Q: The target is YbeY, a bacterial endoribonuclease, with this sequence: MKLVIQNVSGQRLPGKTSAILNKIFNKFFSKKLKEITVRFVSDRQMIELNGQFKNKKYSTDVLAFDSGDIAVCIDAAKRQCRELKHSLRRELLHLAVHGLLHIEGMSDDTEKKRELMNIKTEKLLDASASR

The binder is an antibody Fv that starts as: VH: QVQLTESGPGLVAPSQSLSITCTVSGFSLTDDGVHWVRQPPGKGLEWLVVIRSAGITGYNSALKSRLSISKDNSKSQVFLKMNSLQTDDTAMYYCARMLFEDYWGQGTTLTVSS VL: DIELTQSPATLSVTPGDSVSLSCRASQSVNQNLHWYQQKSHESPRLLIKYATSLESGIPSRFSGSGSGTDFTLSINSVETEDFGMYFCQQLGLRSATFGGGTKLEIK

Modelled complex:
């Protein structure tokens, strides 16, 4: 199983974002998932993706597709990290892991399921950062 | 005032390569994707390839080994290449923007003949 | 790969008849199934998107139904301008398929 990371947004990622995401993937996902691509995109690019497919209406910050493609919106992450008072890097990793969990089959279409996914996402992020 | 315009060689010999350009106006390639579709004379539509605003590409699996797509956002151009042409590649070739706002070019005819 | 099978291949009708065109997918496409019309010497024209949504500017005599694998385009009281080819289309992130088409012709 392979993770491909691309940044097509025209904006720089915070340092070590790709390296940490690779570590999380290799430790927790690499034996469970097919080939996965995570793309960091802009608001404008996300509008095309979200507008063309019958996706859940609240997924404007991250989208996950059965093809193994994940799109993470940097502009949304910038807005959300300010609101949540943590780093842009932390938010980008949170959204990417959220997408990985969706591809694994976890859902967030109810408030309870959203909380469970958020708890698992934070657990994975904390386990990778503890070293 | 969205417009898509195909331009290509018209006539190509077998075994050669096709290059067709789609020039767009009225929208930006950073905002929406472009598809290529062909139609042999008297036959149906065959989807070939897409390049999306974020650079995500998808290919018709039967033709993937012969197809490539690229774009130049600053020139508002999308480029289709197809290698190893045969006579059954003779068709009208369209570029199109689909669904979000659905617009098609007029098409350009490719004839593959010796 | 997803295959789309359209039937019938040809449908001969008199103006004023009501007709239904079938499209079947080899696997579920949920509601991501679209219908195009193509008249002689013209580019395709979108009629119905997402199985049931009428595209702006398309007459209300056109309607779509279905979900999953079985889809229908209906034309209530065919008019002379409706004769031509009809294609269903499945559209995904990195792939798409057109059906083989149904020719609607005057009887």
């Amino acid at each position: 199983m392979k993770l491909v990371i691309q940044n097509v947004s025209g904006q720089r990622l915070p340092g070590k974002t790709s390296a940490i995401l690779n570590k999380i993937f290799n430790k927790f996902f690499s034996k469970k998932l097919k080939e996965i691509t995570v793309r960091f995109v802009s608001d404008r690019q996300m509008i095309e993706l979200n507008g063309q497919f019958k996706n859940k209406k609240y997924s404007t910050d991250v989208l996950a597709f059965d093809s193994g493609d994940i799109a993470v919106c940097i502009d949304a992450a910038k807005r959300q990290c300010r609101e949540l008072k943590h780093s842009l890097r932390r938010e980008l990793l949170h959204l990417a892991v959220h997408g990985l969990l969706h591809i694994e089959g976890m859902s967030d279409d109810t408030e309870k399921k959203r909380e469970l996914m958020n708890i698992k996402t934070e657990k994975l992020l904390d386990a990778s950062a503890s070293r | 005032q969205v417009q898509l315009t195909e331009s290509g060689p018209g006539l190509v010999a077998p075994s050669q390569s096709l290059s067709i350009t789609c020039t767009v106006s009225g929208f930006s390639l950073t905002d929406d994707g472009v598809h290529w579709v062909r139609q042999p004379p008297g036959k149906g539509l065959e989807w070939l390839v897409v390049i999306r605003s974020a650079g995500i590409t998808g290919y018709n699996s039967a033709l993937k080994s012969r197809l490539s797509i690229s774009k130049d956002n600053s020139k508002s151009q999308v480029f289709l290449k197809m290698n190893s042409l045969q006579t059954d590649d003779t068709a009208m070739y369209y570029c199109a923007r689909m669904l979000f706002e659905d617009y098609w070019g007029q098409g350009t005819t490719l004839t593959v003949s010796s | 790969d997803i295959e789309l099978t359209q039937s019938p291949a040809t449908l001969s009708v008199t103006p004023g008849d009501s007709v239904s065109l079938s499209c079947r997918a080899s696997q579920s496409v949920n509601q991501n199934l679209h219908w195009y019309q193509q008249k002689s010497h013209e580019s395709p024209r979108l009629l119905i998107k997402y199985a049931t949504s009428l595209e702006s500017g398309i007459p209300s005599r056109f309607s779509g139904s279905g979900s999953g694998t079985d889809f229908t385009l209906s034309i209530n009281s065919v008019e002379t301008e409706d004769f031509g080819m009809y294609f269903c289309q499945q559209l995904g992130l990195r792939s798409a398929t057109f059906g083989g088409g149904t020719k609607l012709e005057i009887k």

Where does it sit?

A: It covers the target's helix bearing Arg44, Gln45, Glu48 and Leu49, the following loop from Gly51 to Lys54, and nearby Arg39, Phe65 and Asp69. Antibody residues are labelled heavy or light and numbered sequentially along each chain; unlabelled residues are the target's. Every structure and effect here comes from computer prediction, with no laboratory measurement.

Q: What's the verdict on light arginine 94 to glutamine?

A: Favourable: predicted binding improves. In CDR-L3, the arginine forms a salt bridge with Asp69 but lies near the positive Arg39. Glutamine instead packs against Phe65 and hydrogen-bonds to Ser67, so a neutral polar group may suit this mixed-charge patch better. This mutant becomes the parent sequence.

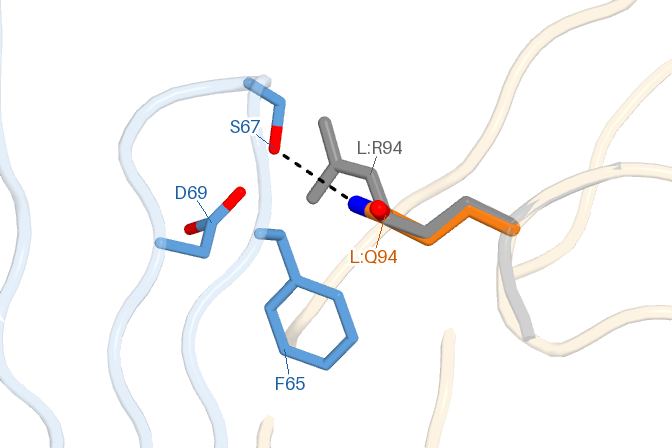
Light arginine 94 (gray, overlaid on the new pose) to glutamine (orange), with target Phe65, Ser67 and Asp69 (blue). Only one of the repeated predictions is pictured each time, with dashes for its possible hydrogen bonds; the text follows the consensus of the predictions, so the two can differ.

Q: If light leucine 91 to tyrosine were the only difference from the parent sequence, would binding remain the same?

A: No, it is predicted to increase. This CDR-L3 leucine only grazes Phe53, and tyrosine only grazes Glu48 and Gly51. The benefit may be indirect: heavy Thr30 gains a backbone hydrogen bond to Gln45 and light Asn32 meets Gln52, although heavy Asp31 loses its salt bridge with Arg44. The substitution carries forward.

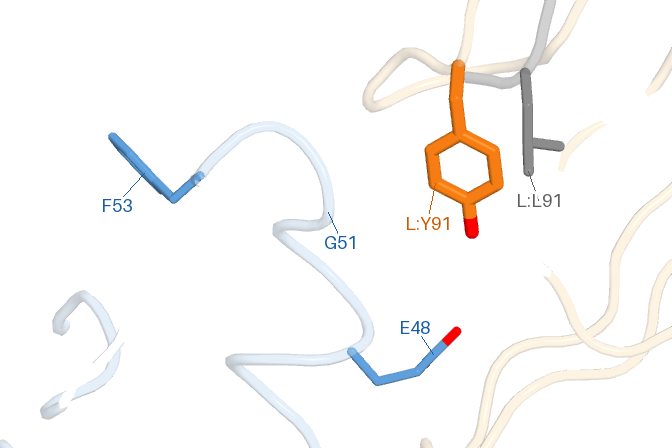
Light leucine 91 to tyrosine, with target Glu48, Gly51 and Phe53.

Q: Does returning light glutamine 94 to arginine make this binder stickier to the target?

A: No, less sticky in the model. In the current parent sequence, glutamine rests against Phe65 and Asp66 and hydrogen-bonds to the Asp66 backbone. Arginine trades these for the Asp69 salt bridge, again close to Arg39, and the pose shifts. Glutamine stays.

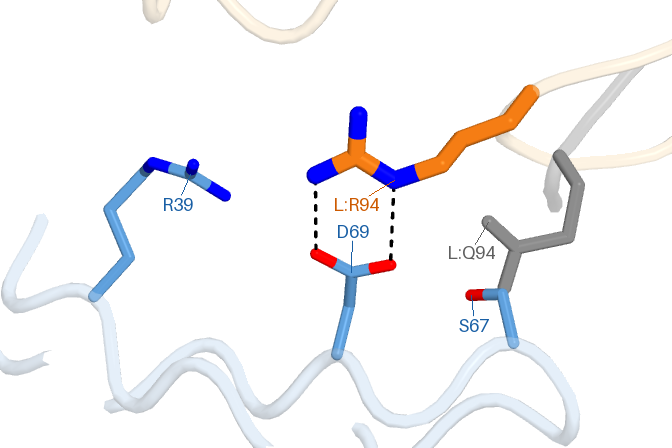
Light glutamine 94 to arginine, overlaid on the new pose, with target Arg39, Ser67 and Asp69.

Q: Tell me whether heavy serine 53 to leucine affects how the binder binds the target.

A: It seems to: predicted binding weakens sharply. This CDR-H2 serine hydrogen-bonds to Glu48 through both backbone and side chain. Leucine merely lies against Gln45 and Glu48, and neighbouring heavy Arg52 loses its Glu48 salt bridge. A bulkier, nonpolar group probably disrupts the polar network around that carboxylate. Serine stays.

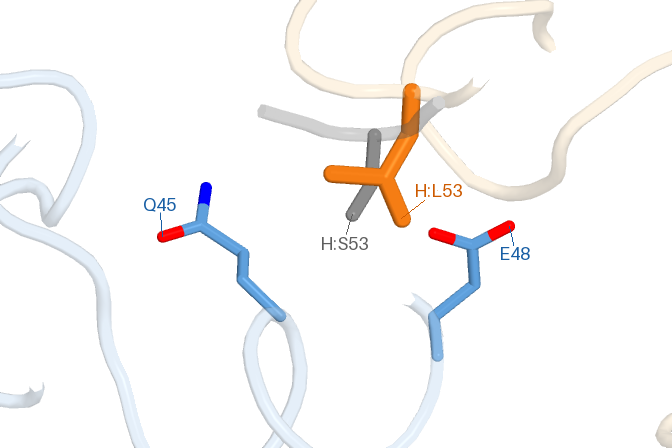
Heavy serine 53 to leucine, with target Gln45 and Glu48.

Q: Imagine a mutant differing from the parent sequence only by heavy leucine 99 to glycine. How would its affinity compare?

A: Much lower predicted affinity. The CDR-H3 leucine just brushes Gly51, while glycine makes no lasting contact, and the antibody adopts a different pose. So small a lost contact hardly explains this; leucine may support the loop's shape. It is retained.

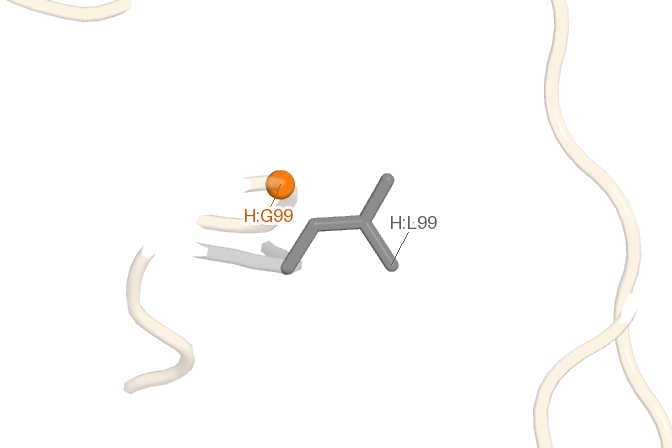
Heavy leucine 99 to glycine, overlaid on the new pose, with no target residue close enough to draw.

Q: What's the verdict on heavy arginine 52 to glutamate?

A: Unfavourable, with weaker predicted binding. Both side chains pack against Glu48 and Leu49 from CDR-H2, but the salt bridge to Glu48 gives way to neighbouring negative charges. Losing that attraction probably outweighs a new salt bridge between heavy Asp32 and Arg44. Arginine stays.

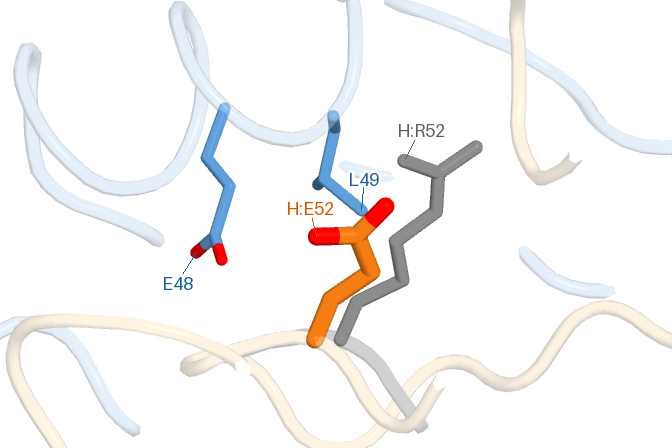
Heavy arginine 52 to glutamate, with target Glu48 and Leu49.

Q: If heavy serine 53 to tyrosine were the only difference, would binding remain the same?

A: No, it is expected to decrease greatly. Serine's hydrogen bonds to Glu48 give way to a complex that cannot be modelled reliably, so the new contacts are unknown. Tyrosine keeps a hydroxyl, but its ring is probably too large so close to the helix. The mutant is dropped.

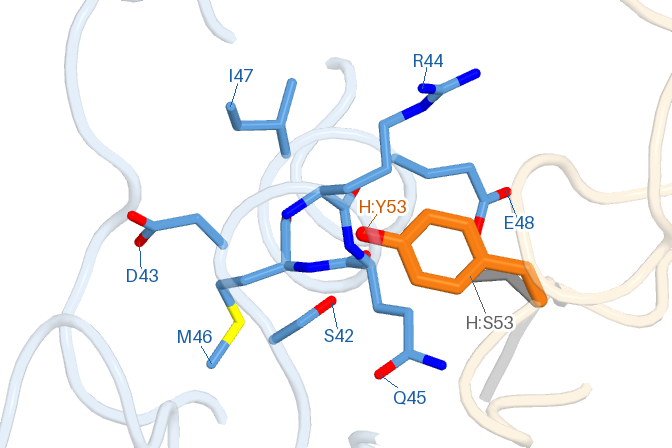
Heavy serine 53 to tyrosine, placed on the parent sequence's pose, with target Ser42 through Glu48.

Q: Does light tyrosine 50 to arginine make the binder stickier?

A: No, it is predicted to be far less sticky. This CDR-L2 tyrosine hydrogen-bonds to the Gly51 backbone and lies against Phe53 and Lys54. Arginine touches Phe65 instead, in a shifted pose that loses the backbone hydrogen bond from heavy Ala54 to Arg39. The ring seems to fit the target's loop better, and it stays.

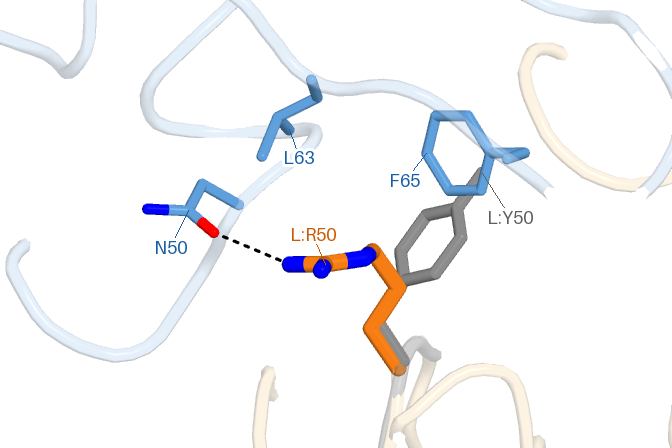
Light tyrosine 50 to arginine, overlaid on the new pose, with target Asn50, Leu63 and Phe65.

Q: Tell me whether heavy serine 53 to arginine affects binding.

A: It seems to: modelled binding weakens greatly, and no dependable pose emerges. Arginine could in principle replace serine's hydrogen bonds with a salt bridge to Glu48. Together with leucine and tyrosine, though, it suggests that this position has little room, whatever the chemistry. Serine remains.

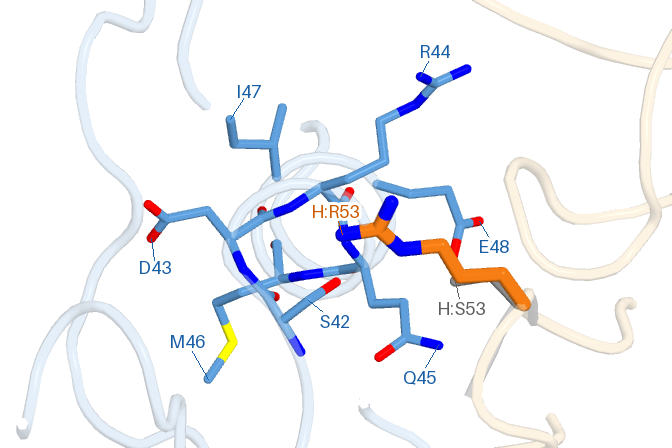
Heavy serine 53 to arginine, placed on the parent sequence's pose, with target Ser42 through Glu48.

Q: Imagine a mutant differing only by light glutamine 94 to leucine. How would its affinity compare?

A: Far lower predicted affinity, with no trustworthy placement on the target. Leucine is neutral and might pack against Phe65, but its side chain cannot hydrogen-bond to the Asp66 backbone. Merely avoiding arginine's charge therefore seems insufficient, and glutamine is kept.

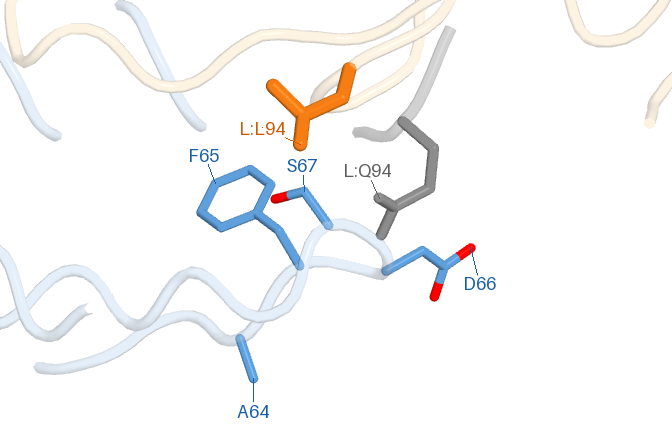
Light glutamine 94 to leucine, placed on the parent sequence's pose, with target Ala64, Phe65, Asp66 and Ser67.

Q: What's the verdict on light tyrosine 91 to tryptophan?

A: Strongly unfavourable for predicted binding. Tyrosine's faint contacts with Glu48 and Gly51 give way to no consistent contact, and heavy Thr30 loses its hydrogen bond to Gln45. Since tyrosine also outperforms leucine, its particular shape may help position the antibody's loops, though the contacts don't establish that. Tyrosine stays.

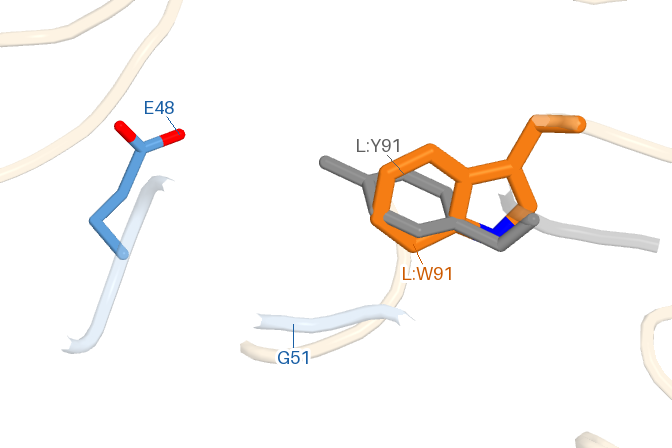
Light tyrosine 91 to tryptophan, with target Glu48 and Gly51.

Q: If heavy threonine 57 to isoleucine were the only difference, would binding remain the same?

A: No, the prediction is an increase. Either residue in this CDR-H2 position only skims Ser67, so direct contact doesn't explain it. Elsewhere, heavy Arg52 gains a hydrogen bond to the Glu48 backbone, light Asn32 gains one to the Gln52 backbone, and light Leu93 meets Gln52. Isoleucine may subtly reseat the antibody. This mutant becomes the parent sequence.

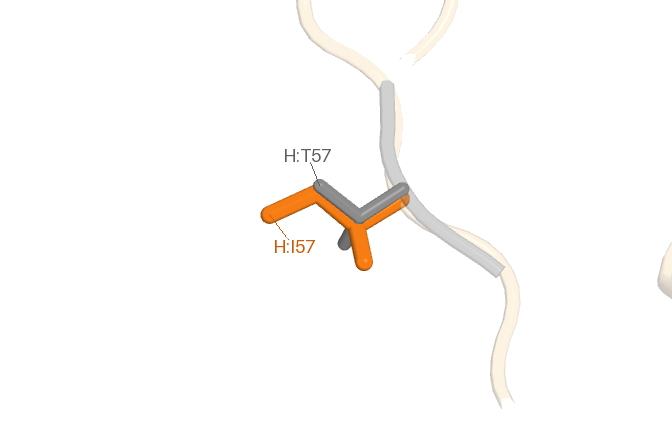
Heavy threonine 57 to isoleucine, with no target residue close enough to draw.

Q: Does heavy arginine 52 to tryptophan make the binder stickier?

A: No, much less sticky in the prediction. Tryptophan still packs against Glu48 and Leu49, but the salt bridge and the hydrogen bond to the Glu48 backbone disappear, and the pose moves. As with glutamate, packing apparently cannot replace the positive charge. Arginine is retained.

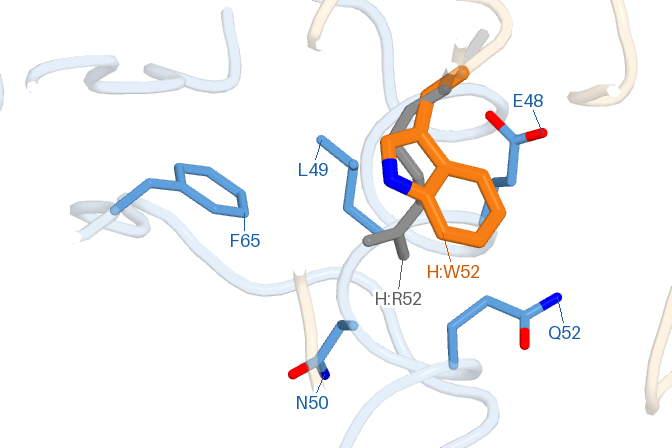
Heavy arginine 52 to tryptophan, with target Glu48, Leu49, Asn50, Gln52 and Phe65.

Q: Tell me whether light glutamine 94 to arginine affects binding with heavy Ile57 present.

A: It seems to: predicted binding falls steeply. Arginine again gives up the Asp66 backbone hydrogen bond to pair with Asp69 near Arg39. The pose shifts, and heavy Arg52 loses its hold on the Glu48 backbone. The salt bridge seems to come with a poorer overall fit, so glutamine remains.

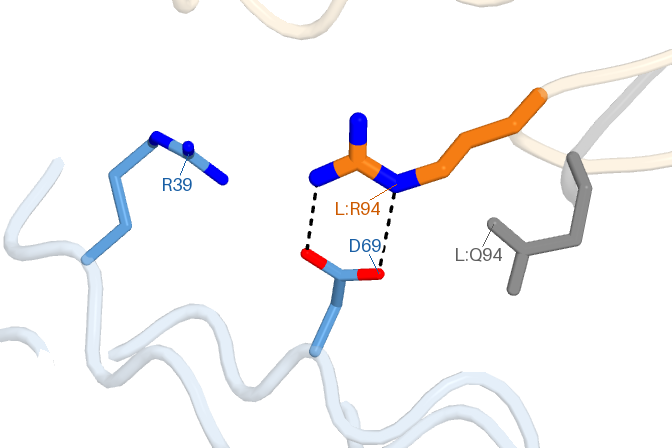
Light glutamine 94 to arginine, overlaid on the new pose, with target Arg39 and Asp69.

Q: Imagine a mutant differing from this parent sequence only by light tyrosine 50 to arginine. How would its affinity compare?

A: Much lower predicted affinity again. Here arginine hydrogen-bonds to the Phe53 backbone and touches Asn55, but tyrosine's bond to Gly51 and its packing against Phe53 and Lys54 are gone. The new contacts apparently fail to compensate, and tyrosine stays.

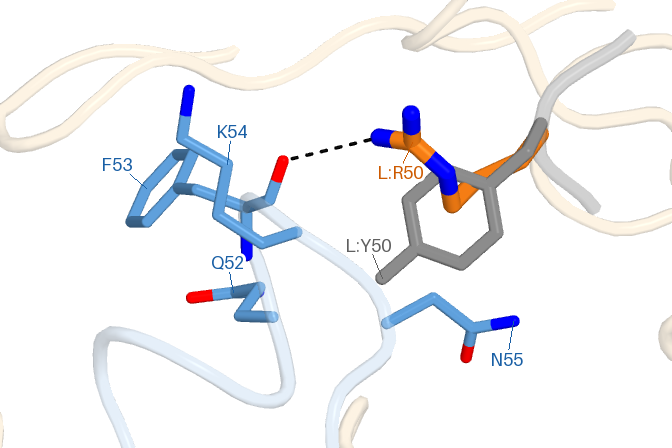
Light tyrosine 50 to arginine, overlaid on the new pose, with target Gln52, Phe53, Lys54 and Asn55.

Q: What's the verdict on heavy glycine 33 to serine?

A: Unfavourable, with far weaker predicted binding. This CDR-H1 glycine scarcely contacts Glu48, whereas serine hydrogen-bonds to it. However, heavy Thr30 loses its bond to Gln45 and light Leu93 leaves Gln52. Even a small side chain may crowd the site or alter the loop, so glycine is kept.

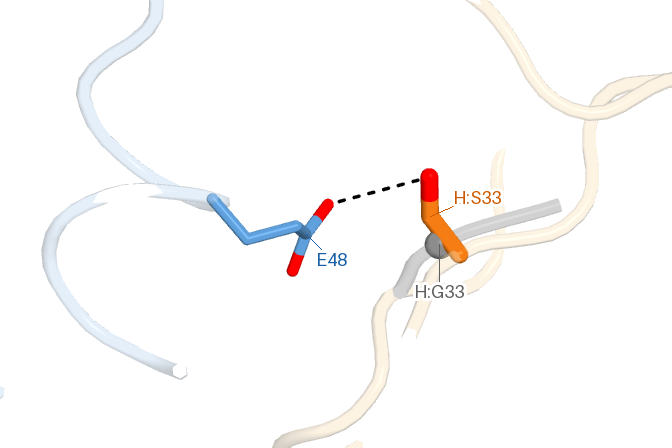
Heavy glycine 33 to serine, with target Glu48.

Q: Which design is best overall?

A: The one combining light arginine 94 to glutamine, light leucine 91 to tyrosine and heavy threonine 57 to isoleucine. It is predicted to bind far better than the start, with a confidently modelled interface.

Its sequence is: VH: QVQLTESGPGLVAPSQSLSITCTVSGFSLTDDGVHWVRQPPGKGLEWLVVIRSAGIIGYNSALKSRLSISKDNSKSQVFLKMNSLQTDDTAMYYCARMLFEDYWGQGTTLTVSS VL: DIELTQSPATLSVTPGDSVSLSCRASQSVNQNLHWYQQKSHESPRLLIKYATSLESGIPSRFSGSGSGTDFTLSINSVETEDFGMYFCQQYGLQSATFGGGTKLEIK

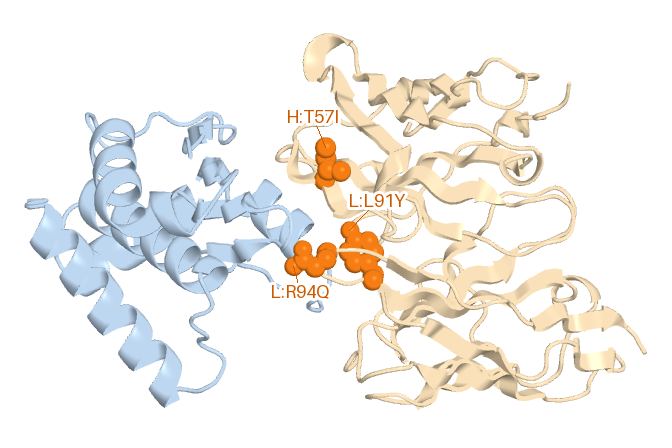
The final complex, with the target pale blue, the binder pale orange and the substituted side chains as orange spheres.

Q: What does this target want from a binder?

A: The predictions favour surrounding Glu48 with a positive arginine at heavy 52 and a small, hydrogen-bonding serine at heavy 53, while leaving glycine at heavy 33. The loop from Gly51 to Lys54 suits an aromatic hydrogen-bond donor, light Tyr50, and the Asp66 backbone suits a neutral amide, light Gln94. Heavy Ile56 adds packing against Leu49 and Phe65, though no mutant tests it. Light Tyr91, heavy Ile57 and heavy Leu99 are favoured despite little direct contact.

The predictions argue against bulk at heavy 53, losing the positive charge at heavy 52, tryptophan at light 91, leucine at light 94, and arginine at light 50 or 94. They also suggest that an added salt bridge or hydrogen bond is a poor trade when it unsettles the rest of the interface.